# Fitting a helical minibinder to acylphosphatase

How do you hold a surface that is partly greasy and partly charged? The site on our target, acylphosphatase, combines aromatic rings, an arginine and glycine-containing loops. Rings invite nonpolar contact, while charges and backbone groups need polar partners to make up for any water they lose. A binder has to meet these demands side by side.

The target's sequence is: MGFENEKVISVRILVTGRVQGVGFRYFIKQTAAQHSVNGWVRNRDDGRVEIAAEGTRQQVDAFIQKVRRGTFFARVKAMDIQMHQPQNYIGFEIKATM

Our starting minibinder, 92 residues long, is: SEKEEIYNILDKILSLLRKLDKGKASEKDKKELVKEIEKFKELVKDKEFAQNIGIVLFGYLVDLKDKSSKKSLEKAVKRIKEILKKFGYLKQ

Modelled complex:
């Protein structure tokens, strides 16, 4: 059915690589806005970047693909993606490091 | 010229960032910094160049606001220079 494609999905992503101190959180926030993805991003104390991302499957998939490519200075080695229950986030925020 | 205008705006942005890094920026300085970054984005026609500079500048600001993050203005300046060289804005 057509309306199943507009269902909100929610994912939690852990990103490994050269991803802290290189503007990656700002890039992720910009990318989320470009793809109409809601959620948040933060650095973790273990050196990874953690993302919560909500949107349609198409929006979230496009967001993930862009984030995986990285930037001039940010280099993604791995992404661990887990499905989560929708949280109905509004907007996309950069959260404090944990 | 366009290059000279870009150099002048970046120099002002870096001056304001140095104030911010040393904890000596007023609220007026912070507002001016945001305005200068927006002015840079409007001036620069090369979207890839503007995006790369923006990532470094705003990335530094995010690091600065995050008490647990390591920040380095020296690394940010070095990265700005690397981008300038790549996009033909730095002579030599």
């Amino acid at each position: 059915m057509g309306f199943e494609n507009e269902k909100v999905i929610s994912v939690r992503i852990l990103v490994t690589g050269r991803v802290q101190g290189v503007g990656f959180r700002y890039f992720i926030k910009q990318t989320a806005a470009q793809h109409s993805v809601n959620g948040w991003v933060r650095n973790r104390d273990d050196g990874r970047v953690e993302i919560a991302a909500e949107g349609t499957r198409q929006q979230v998939d496009a967001f993930i693909q862009k984030v995986r490519r990285g930037t001039f200075f940010a280099r993604v080695k791995a992404m661990d993606i887990q499905m989560h229950q929708p949280q109905n986030y509004i907007g996309f925020e950069i959260k404090a490091t944990m | 010229s366009e290059k000279e205008e870009i150099y002048n705006i970046l120099d002002k942005i870096l001056s304001l960032l140095r104030k911010l890094d040393k904890g000596k920026a007023s609220e007026k300085d912070k507002k001016e910094l945001v305005k200068e970054i927006e002015k840079f984005k409007e001036l620069v026609k090369d979207k890839e160049f503007a995006q790369n500079i923006g990532i470094v500048l705003f990335g530094y600001l995010v690091d600065l606001k995050d008490k647990s993050s390591k920040k380095s203005l020296e690394k940010a300046v070095k990265r700005i220079k690397e981008i300038l060289k790549k996009f033909g804005y730095l002579k030599q």

Every structure and outcome here comes from a computer's assessment of the modelled interface, not from measurement.

At the outset, the binder's helix 3 sets I55 against the target's G23, Y26, F27 and T71, F58 against target Y26, and V62 against target I94. Binder D63, D66 and S69 gather around target R25, with the last two also reaching target T97. Binder V56 and helix 4 cover the target's F72 and F73.

Each trial makes several replacements in the binder and is compared with the baseline, the best design up to that point.

## Trial 1: I55D and S69V

With I55D and S69V, predicted affinity falls sharply. No reliable pose emerges, so we reason from the old contacts. Aspartate brings a charge to where isoleucine meets the target's Y26 and F27, and valine lacks the hydroxyl that serine offers to target R25 and T97. Either could be costly. We keep the starting design.

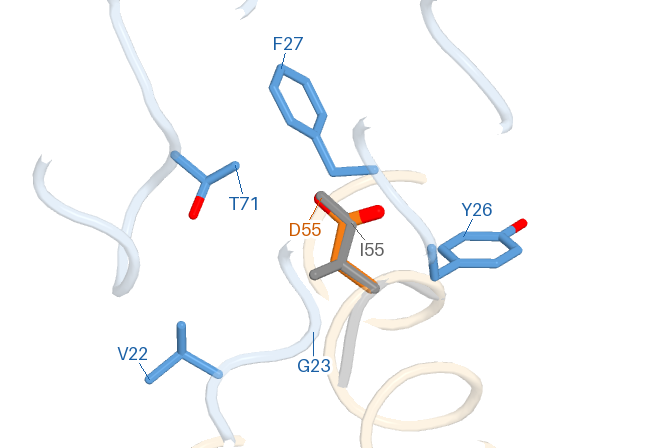
I55D laid onto the earlier pose, with the old side chain gray, the new one orange, and target V22, G23, Y26, F27 and T71 blue. These views use one predicted model apiece and draw its polar contacts as dashes; the text goes by what most predictions agree on, which may be fewer bonds.

## Trial 2: N52H and G54L

N52H and G54L leave predicted binding about the same. On helix 3, histidine rests against the target's F72, which asparagine only grazes, while leucine, like glycine, hardly reaches target Y26. Binder S69 loses its hydrogen bond to target T97. An added contact brings no net gain here, and neither replacement is kept.

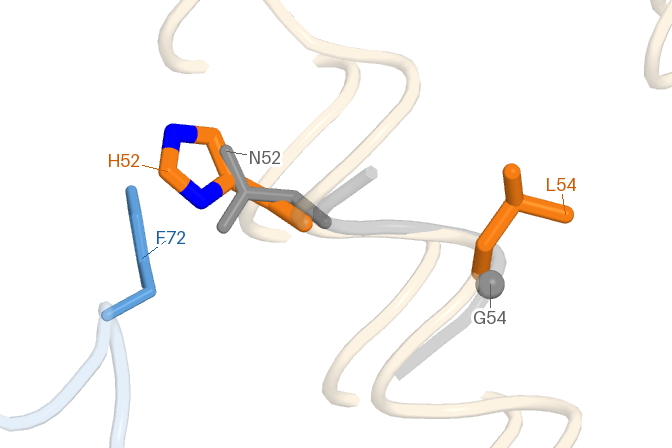
N52H and G54L, shown with target F72.

## Trial 3: L33A and D66E

The L33A and D66E variant is a much poorer predicted binder. Glutamate preserves aspartate's salt bridge to target R25 and its hydrogen bonds to target T97, but the binder's S68 and S69 lose their contacts. The longer side chain may displace their loop. Alternatively, trimming L33, which has no steady target contact, may loosen helix 2 within the binder's fold.

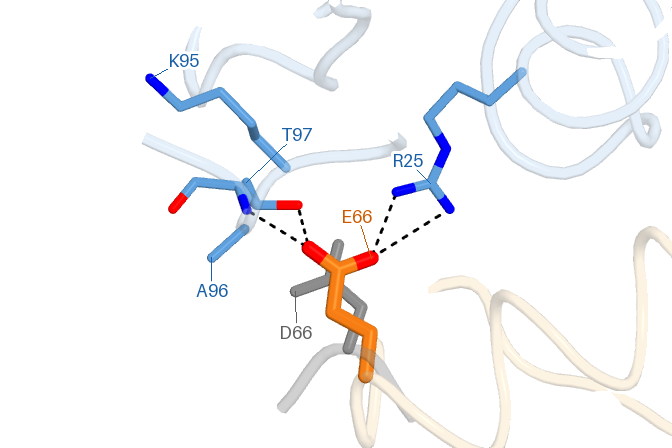
D66E with target R25, K95, A96 and T97.

## Trial 4: Q51Y, G54Y and F58M

Together, Q51Y, G54Y and F58M are predicted to bind far worse. Binder Y51 brushes target Q30 where glutamine brushes target F27. The target's Y26 gains a hydrogen bond and packing from binder Y54, plus contact with binder V62, and methionine still touches it in place of phenylalanine. These contacts don't explain the drop, though losing the ring at binder position 58 may contribute.

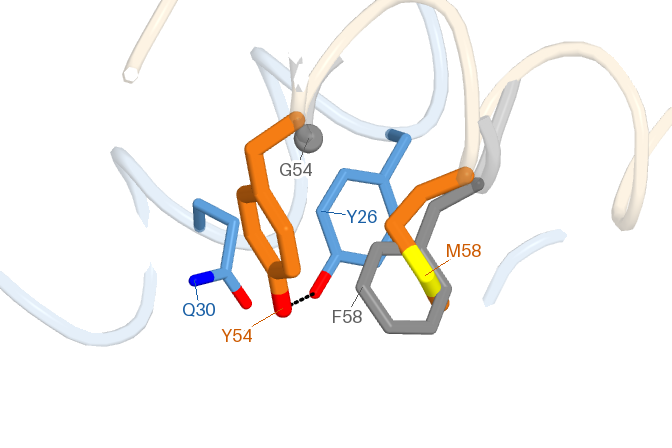
G54Y and F58M beside target Y26 and Q30.

## Trial 5: V62H and I83T

Predicted affinity drops steeply with V62H and I83T, and the model cannot place the binder with confidence. In the baseline, valine on helix 3 meets target I94, and isoleucine on helix 4 meets target F73. Both replacements add polarity at a hydrocarbon contact, a plausible cost that we cannot divide between them.

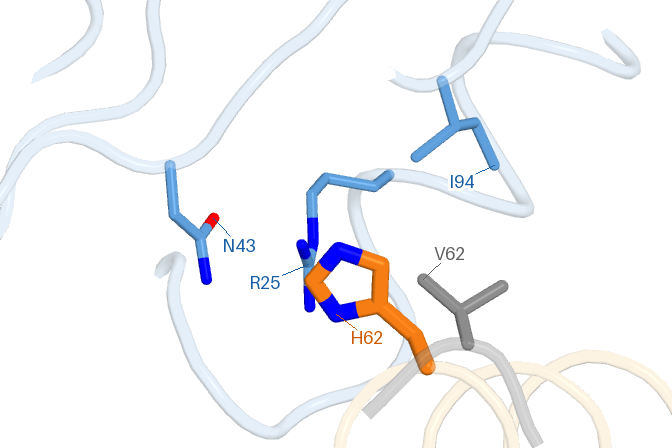
V62H laid onto the earlier pose, near target R25, N43 and I94.

## Trial 6: D11Q, G54K and I55F

D11Q, G54K and I55F give a poorer predicted binder. Binder position 11 stays off the interface, and lysine, like glycine, only skims target Y26. Phenylalanine keeps isoleucine's contacts with target Y26, F27 and T71 but misses target G23, and binder S69 loses its bond to target T97. Perhaps a flat ring fills this space less well than a branched chain.

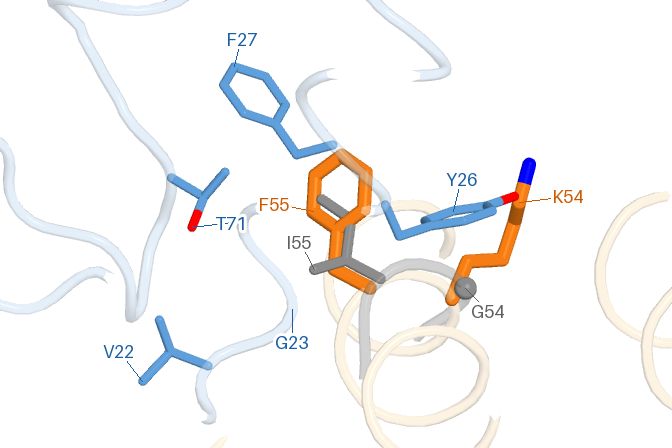
I55F and G54K with target V22, G23, Y26, F27 and T71.

## Trial 7: F58W, D66L and R79V

With F58W, D66L and R79V, the design is predicted to bind much worse. There is no dependable pose to inspect. Leucine cannot reproduce aspartate's polar bonds to target R25 and T97, valine cannot make arginine's bond to the backbone of target G21, and tryptophan needs more room beside target Y26. Greater hydrophobicity alone does not seem to serve this site.

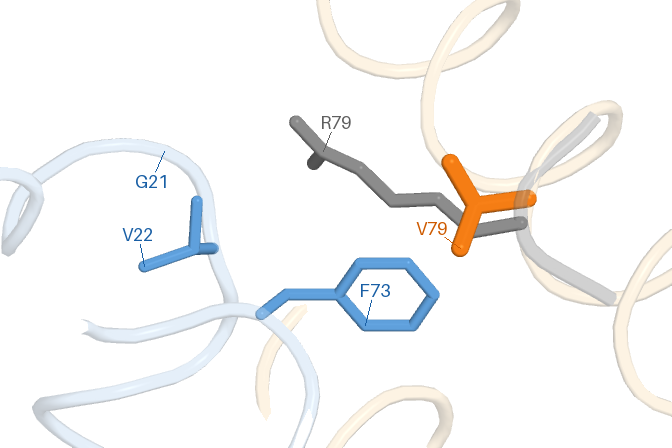
R79V laid onto the earlier pose, with target G21, V22 and F73.

## Trial 8: I55L, F58I and I83M

I55L, F58I and I83M bring a large fall in predicted affinity, and the pose becomes uncertain. All three stay nonpolar, but they reshape the side chains that meet the target's Y26, F27 and F73, and one removes a ring. Close packing depends on where a chain branches, so shape is a likely explanation.

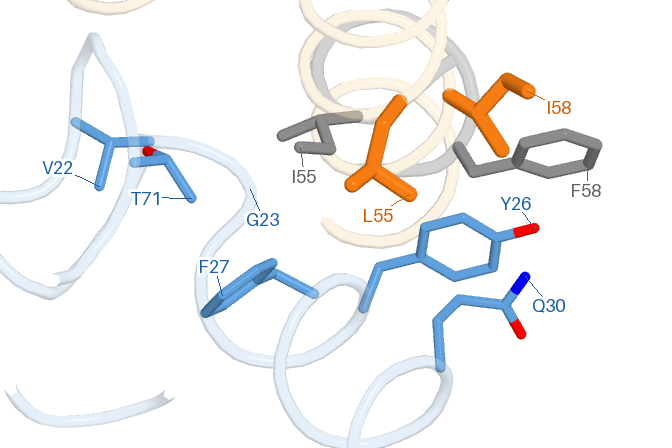
I55L and F58I with target V22, G23, Y26, F27, Q30 and T71.

## Trial 9: I55T and S69R

The pair I55T and S69R makes a far poorer predicted binder. The pose changes, and neither new residue holds a steady target contact. Threonine offers less hydrocarbon than isoleucine to target Y26 and F27, while arginine puts a positive charge where serine bonds to target R25. Either might disfavor the original arrangement.

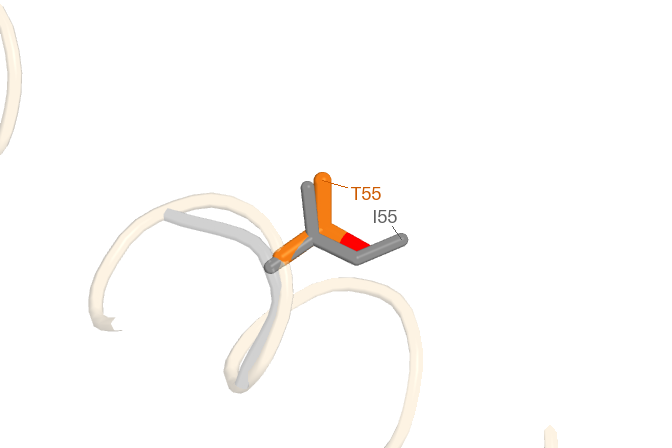
I55T, with the old binder laid onto the new pose and no target residue close enough to draw.

## Trial 10: R79K, E82Q and I83T

Predicted affinity falls a long way with R79K, E82Q and I83T, leaving no trustworthy pose. All three original residues sit on helix 4 and touch target F73, and the arginine also bonds to target G21. The first two replacements are fairly conservative. I83T, shared with trial 5, is a suspect because it shrinks a nonpolar contact, but neither trial isolates it.

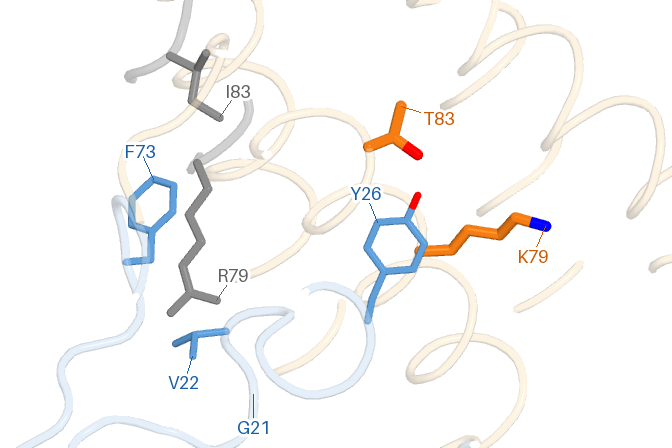
R79K and I83T laid onto the earlier pose, near target G21, V22, Y26 and F73.

## Trial 11: D63G, S69N and I83Y

Combining D63G, S69N and I83Y yields much worse predicted binding. The binder settles differently, with none of the three steadily touching the target. Gone are the aspartate's salt bridge to target R25, the serine's hydrogen bonds and the isoleucine's contact with target F73. Glycine may also weaken helix 3, and tyrosine may be too bulky for the old fit.

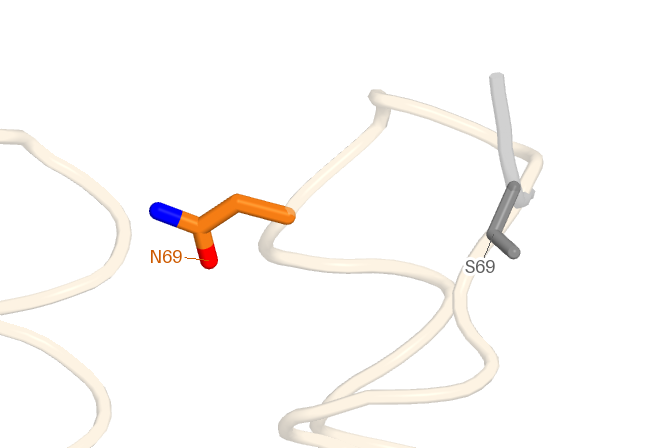
S69N, with the old binder laid onto the new pose and no target residue within drawing range.

## Trial 12: F58Y, S68P and E82D

With F58Y, S68P and E82D, predicted affinity is essentially unchanged. Tyrosine takes over phenylalanine's contact with target Y26. Proline gives up target T97, the shorter aspartate gives up target F73, and binder S69 loses both hydrogen bonds. Meanwhile, binder K67 gains a salt bridge to target D45 and leans on target T97, perhaps compensating. The starting design remains our baseline.

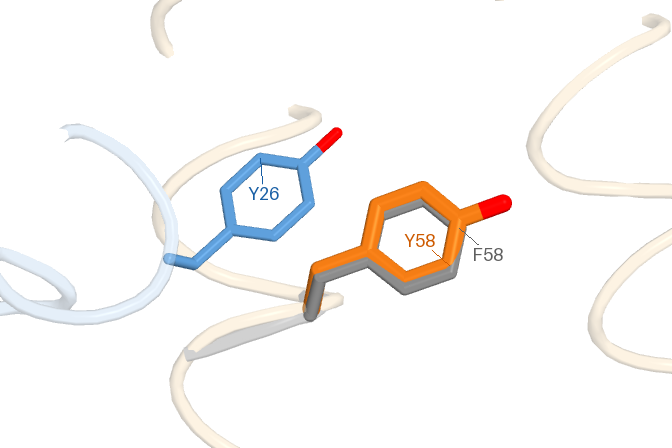
F58Y beside target Y26.

## Trial 13: N52Y and K86L

N52Y with K86L is predicted to bind far worse, and no pose is convincing. Both positions border target F72, which asparagine grazes and lysine lies against. Tyrosine may crowd a spot that accepts the smaller histidine, or leucine may substitute badly for lysine's long, flexible chain.

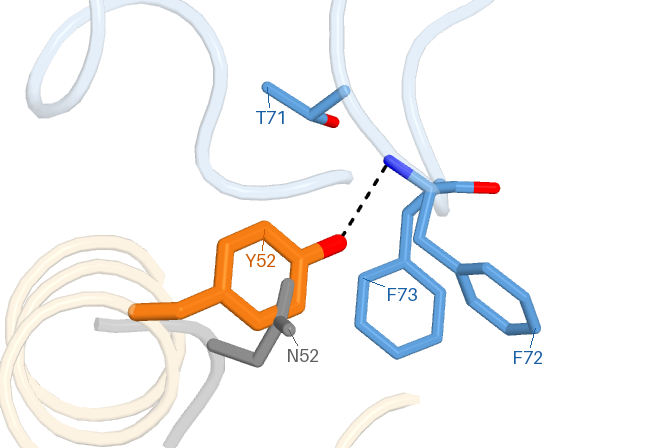
N52Y with target T71, F72 and F73.

## Trial 14: Q51G, I55L and D66R

Q51G, I55L and D66R produce a much poorer predicted binder whose placement is unresolved. Arginine reverses the charge facing target R25, so repulsion is a natural guess. But leucine also alters the branching against target Y26 and F27, and glycine, replacing a glutamine with little target contact, could destabilize helix 3.

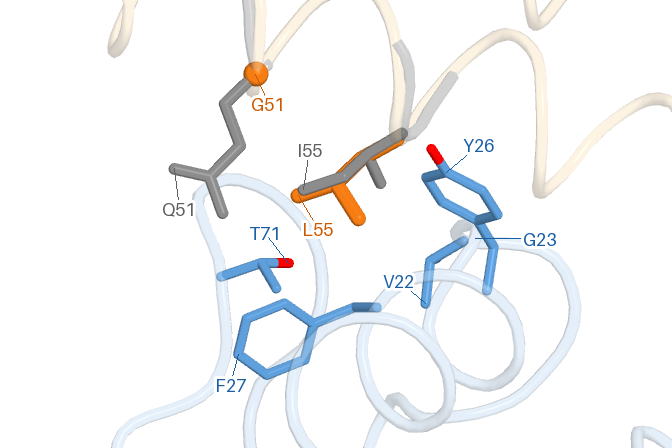
I55L and Q51G laid onto the earlier pose, with target V22, G23, Y26, F27 and T71.

## Trial 15: E4K and V62P

Predicted affinity plunges with E4K and V62P, and the model finds no firm pose. Binder E4, on helix 1, has no steady target contact, whereas binder V62 touches target I94. Proline lacks the backbone hydrogen a helix needs, so it may distort helix 3 just before the aspartates that engage target R25.

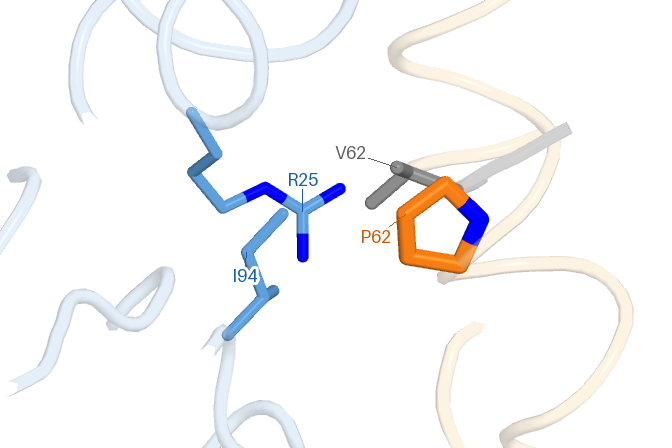
V62P near target R25 and I94.

## Trial 16: F58N and D63I

The F58N and D63I design is predicted to bind much worse, with no credible pose. A small polar amide replaces the ring against target Y26, and hydrocarbon replaces the carboxylate paired with target R25. Each new side chain seems mismatched to its partner.

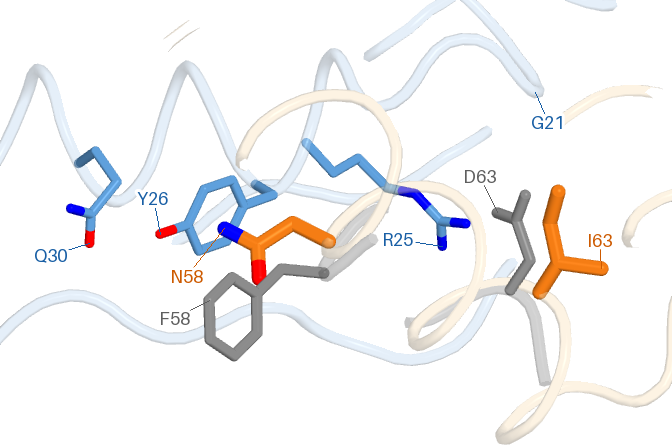
D63I and F58N laid onto the earlier pose, with target G21, R25, Y26 and Q30.

## Trial 17: N52H and R79Q

With N52H and R79Q, predicted affinity rises. Histidine turns a glancing contact with target F72 into real packing. Glutamine stays against target F73 but drops arginine's hydrogen bond to the backbone of target G21, which binder K75 now supplies. N52H brings no net gain alongside G54L in trial 2, so R79Q or the combination may matter. Both replacements enter the new baseline.

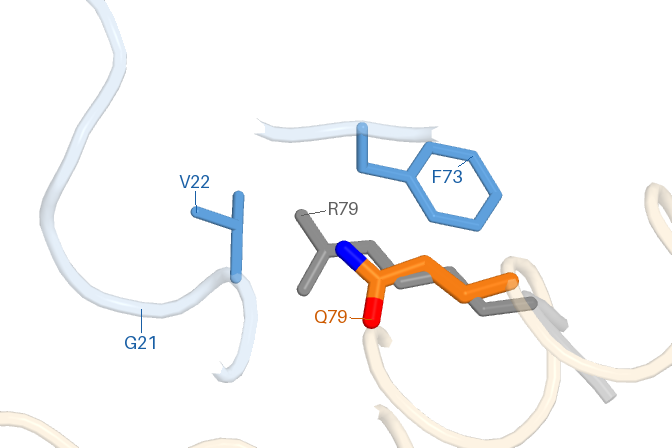
R79Q with target G21, V22 and F73.

## Trial 18: I55E and D66E

Adding I55E and D66E makes a far poorer predicted binder, without a well-defined pose. One glutamate brings charge to isoleucine's place among target G23, Y26, F27 and T71. The other lengthens the aspartate fitted between target R25 and T97. The result echoes trials 1 and 3, and both replacements are discarded.

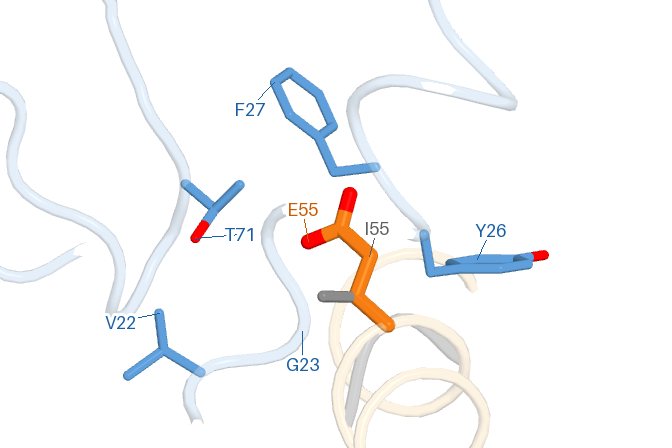
I55E laid onto the earlier pose, with target V22, G23, Y26, F27 and T71.

## Trial 19: F58Y, S68G and I83L

F58Y, S68G and I83L give a better predicted binder. Tyrosine keeps a ring on target Y26, and leucine touches target F72 and F73, as isoleucine does in the baseline. Glycine retains only a faint version of serine's contact with target T97. Binder D66 gains contact with target A96, while binder S69 loses its bond to target R25. A more flexible loop or finer packing could account for the gain, but no replacement is isolated. All three are kept.

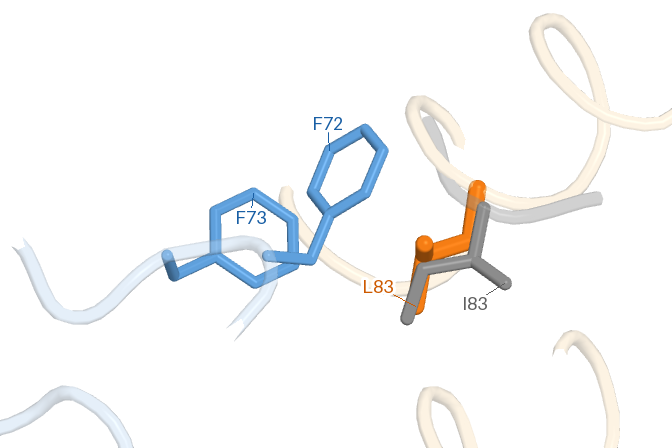
I83L against target F72 and F73.

## What this target wants

The best design carries N52H, F58Y, S68G, R79Q and I83L. It is predicted to bind far better than the starting design, and its modelled interface is confident.

Its sequence is: SEKEEIYNILDKILSLLRKLDKGKASEKDKKELVKEIEKFKELVKDKEFAQHIGIVLYGYLVDLKDKGSKKSLEKAVKQIKELLKKFGYLKQ

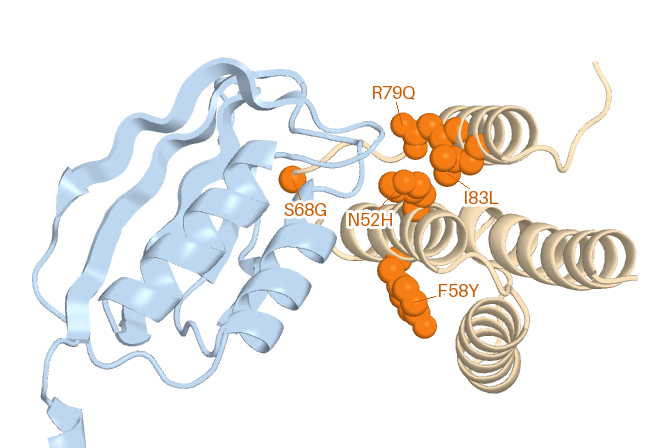
The final complex, with the target pale blue, the binder pale orange, and side chains that differ from the start as orange spheres.

Because replacements come in groups, our lessons are inferences. Along the binder's helix 3, the predictions favor isoleucine at 55 against the target's G23, Y26, F27 and T71, phenylalanine or tyrosine at 58 against target Y26, and a small nonpolar valine at 62 against target I94. Every variant that alters binder position 55 or 62 fares worse.

For target R25, they favor two short acidic side chains, binder D63 and D66, with the latter also hydrogen bonding to target T97. The neighboring binder serines, S68 and S69, seem to make more dispensable contacts.

Around target F72 and F73, the favored arrangement is histidine at binder position 52, valine at 56 and leucine or isoleucine at 83, flanked by binder Q79, E82 and K86. A hydrogen bond donor, binder K75 in the best design, meets the backbone of target G21.

The predictions argue against charge or polarity in place of the nonpolar contacts, against removing, lengthening or reversing the acids facing target R25, and against proline within helix 3. They also give no reason to pursue extra contacts for their own sake: what they favor is side chains matched to their partners in both shape and charge.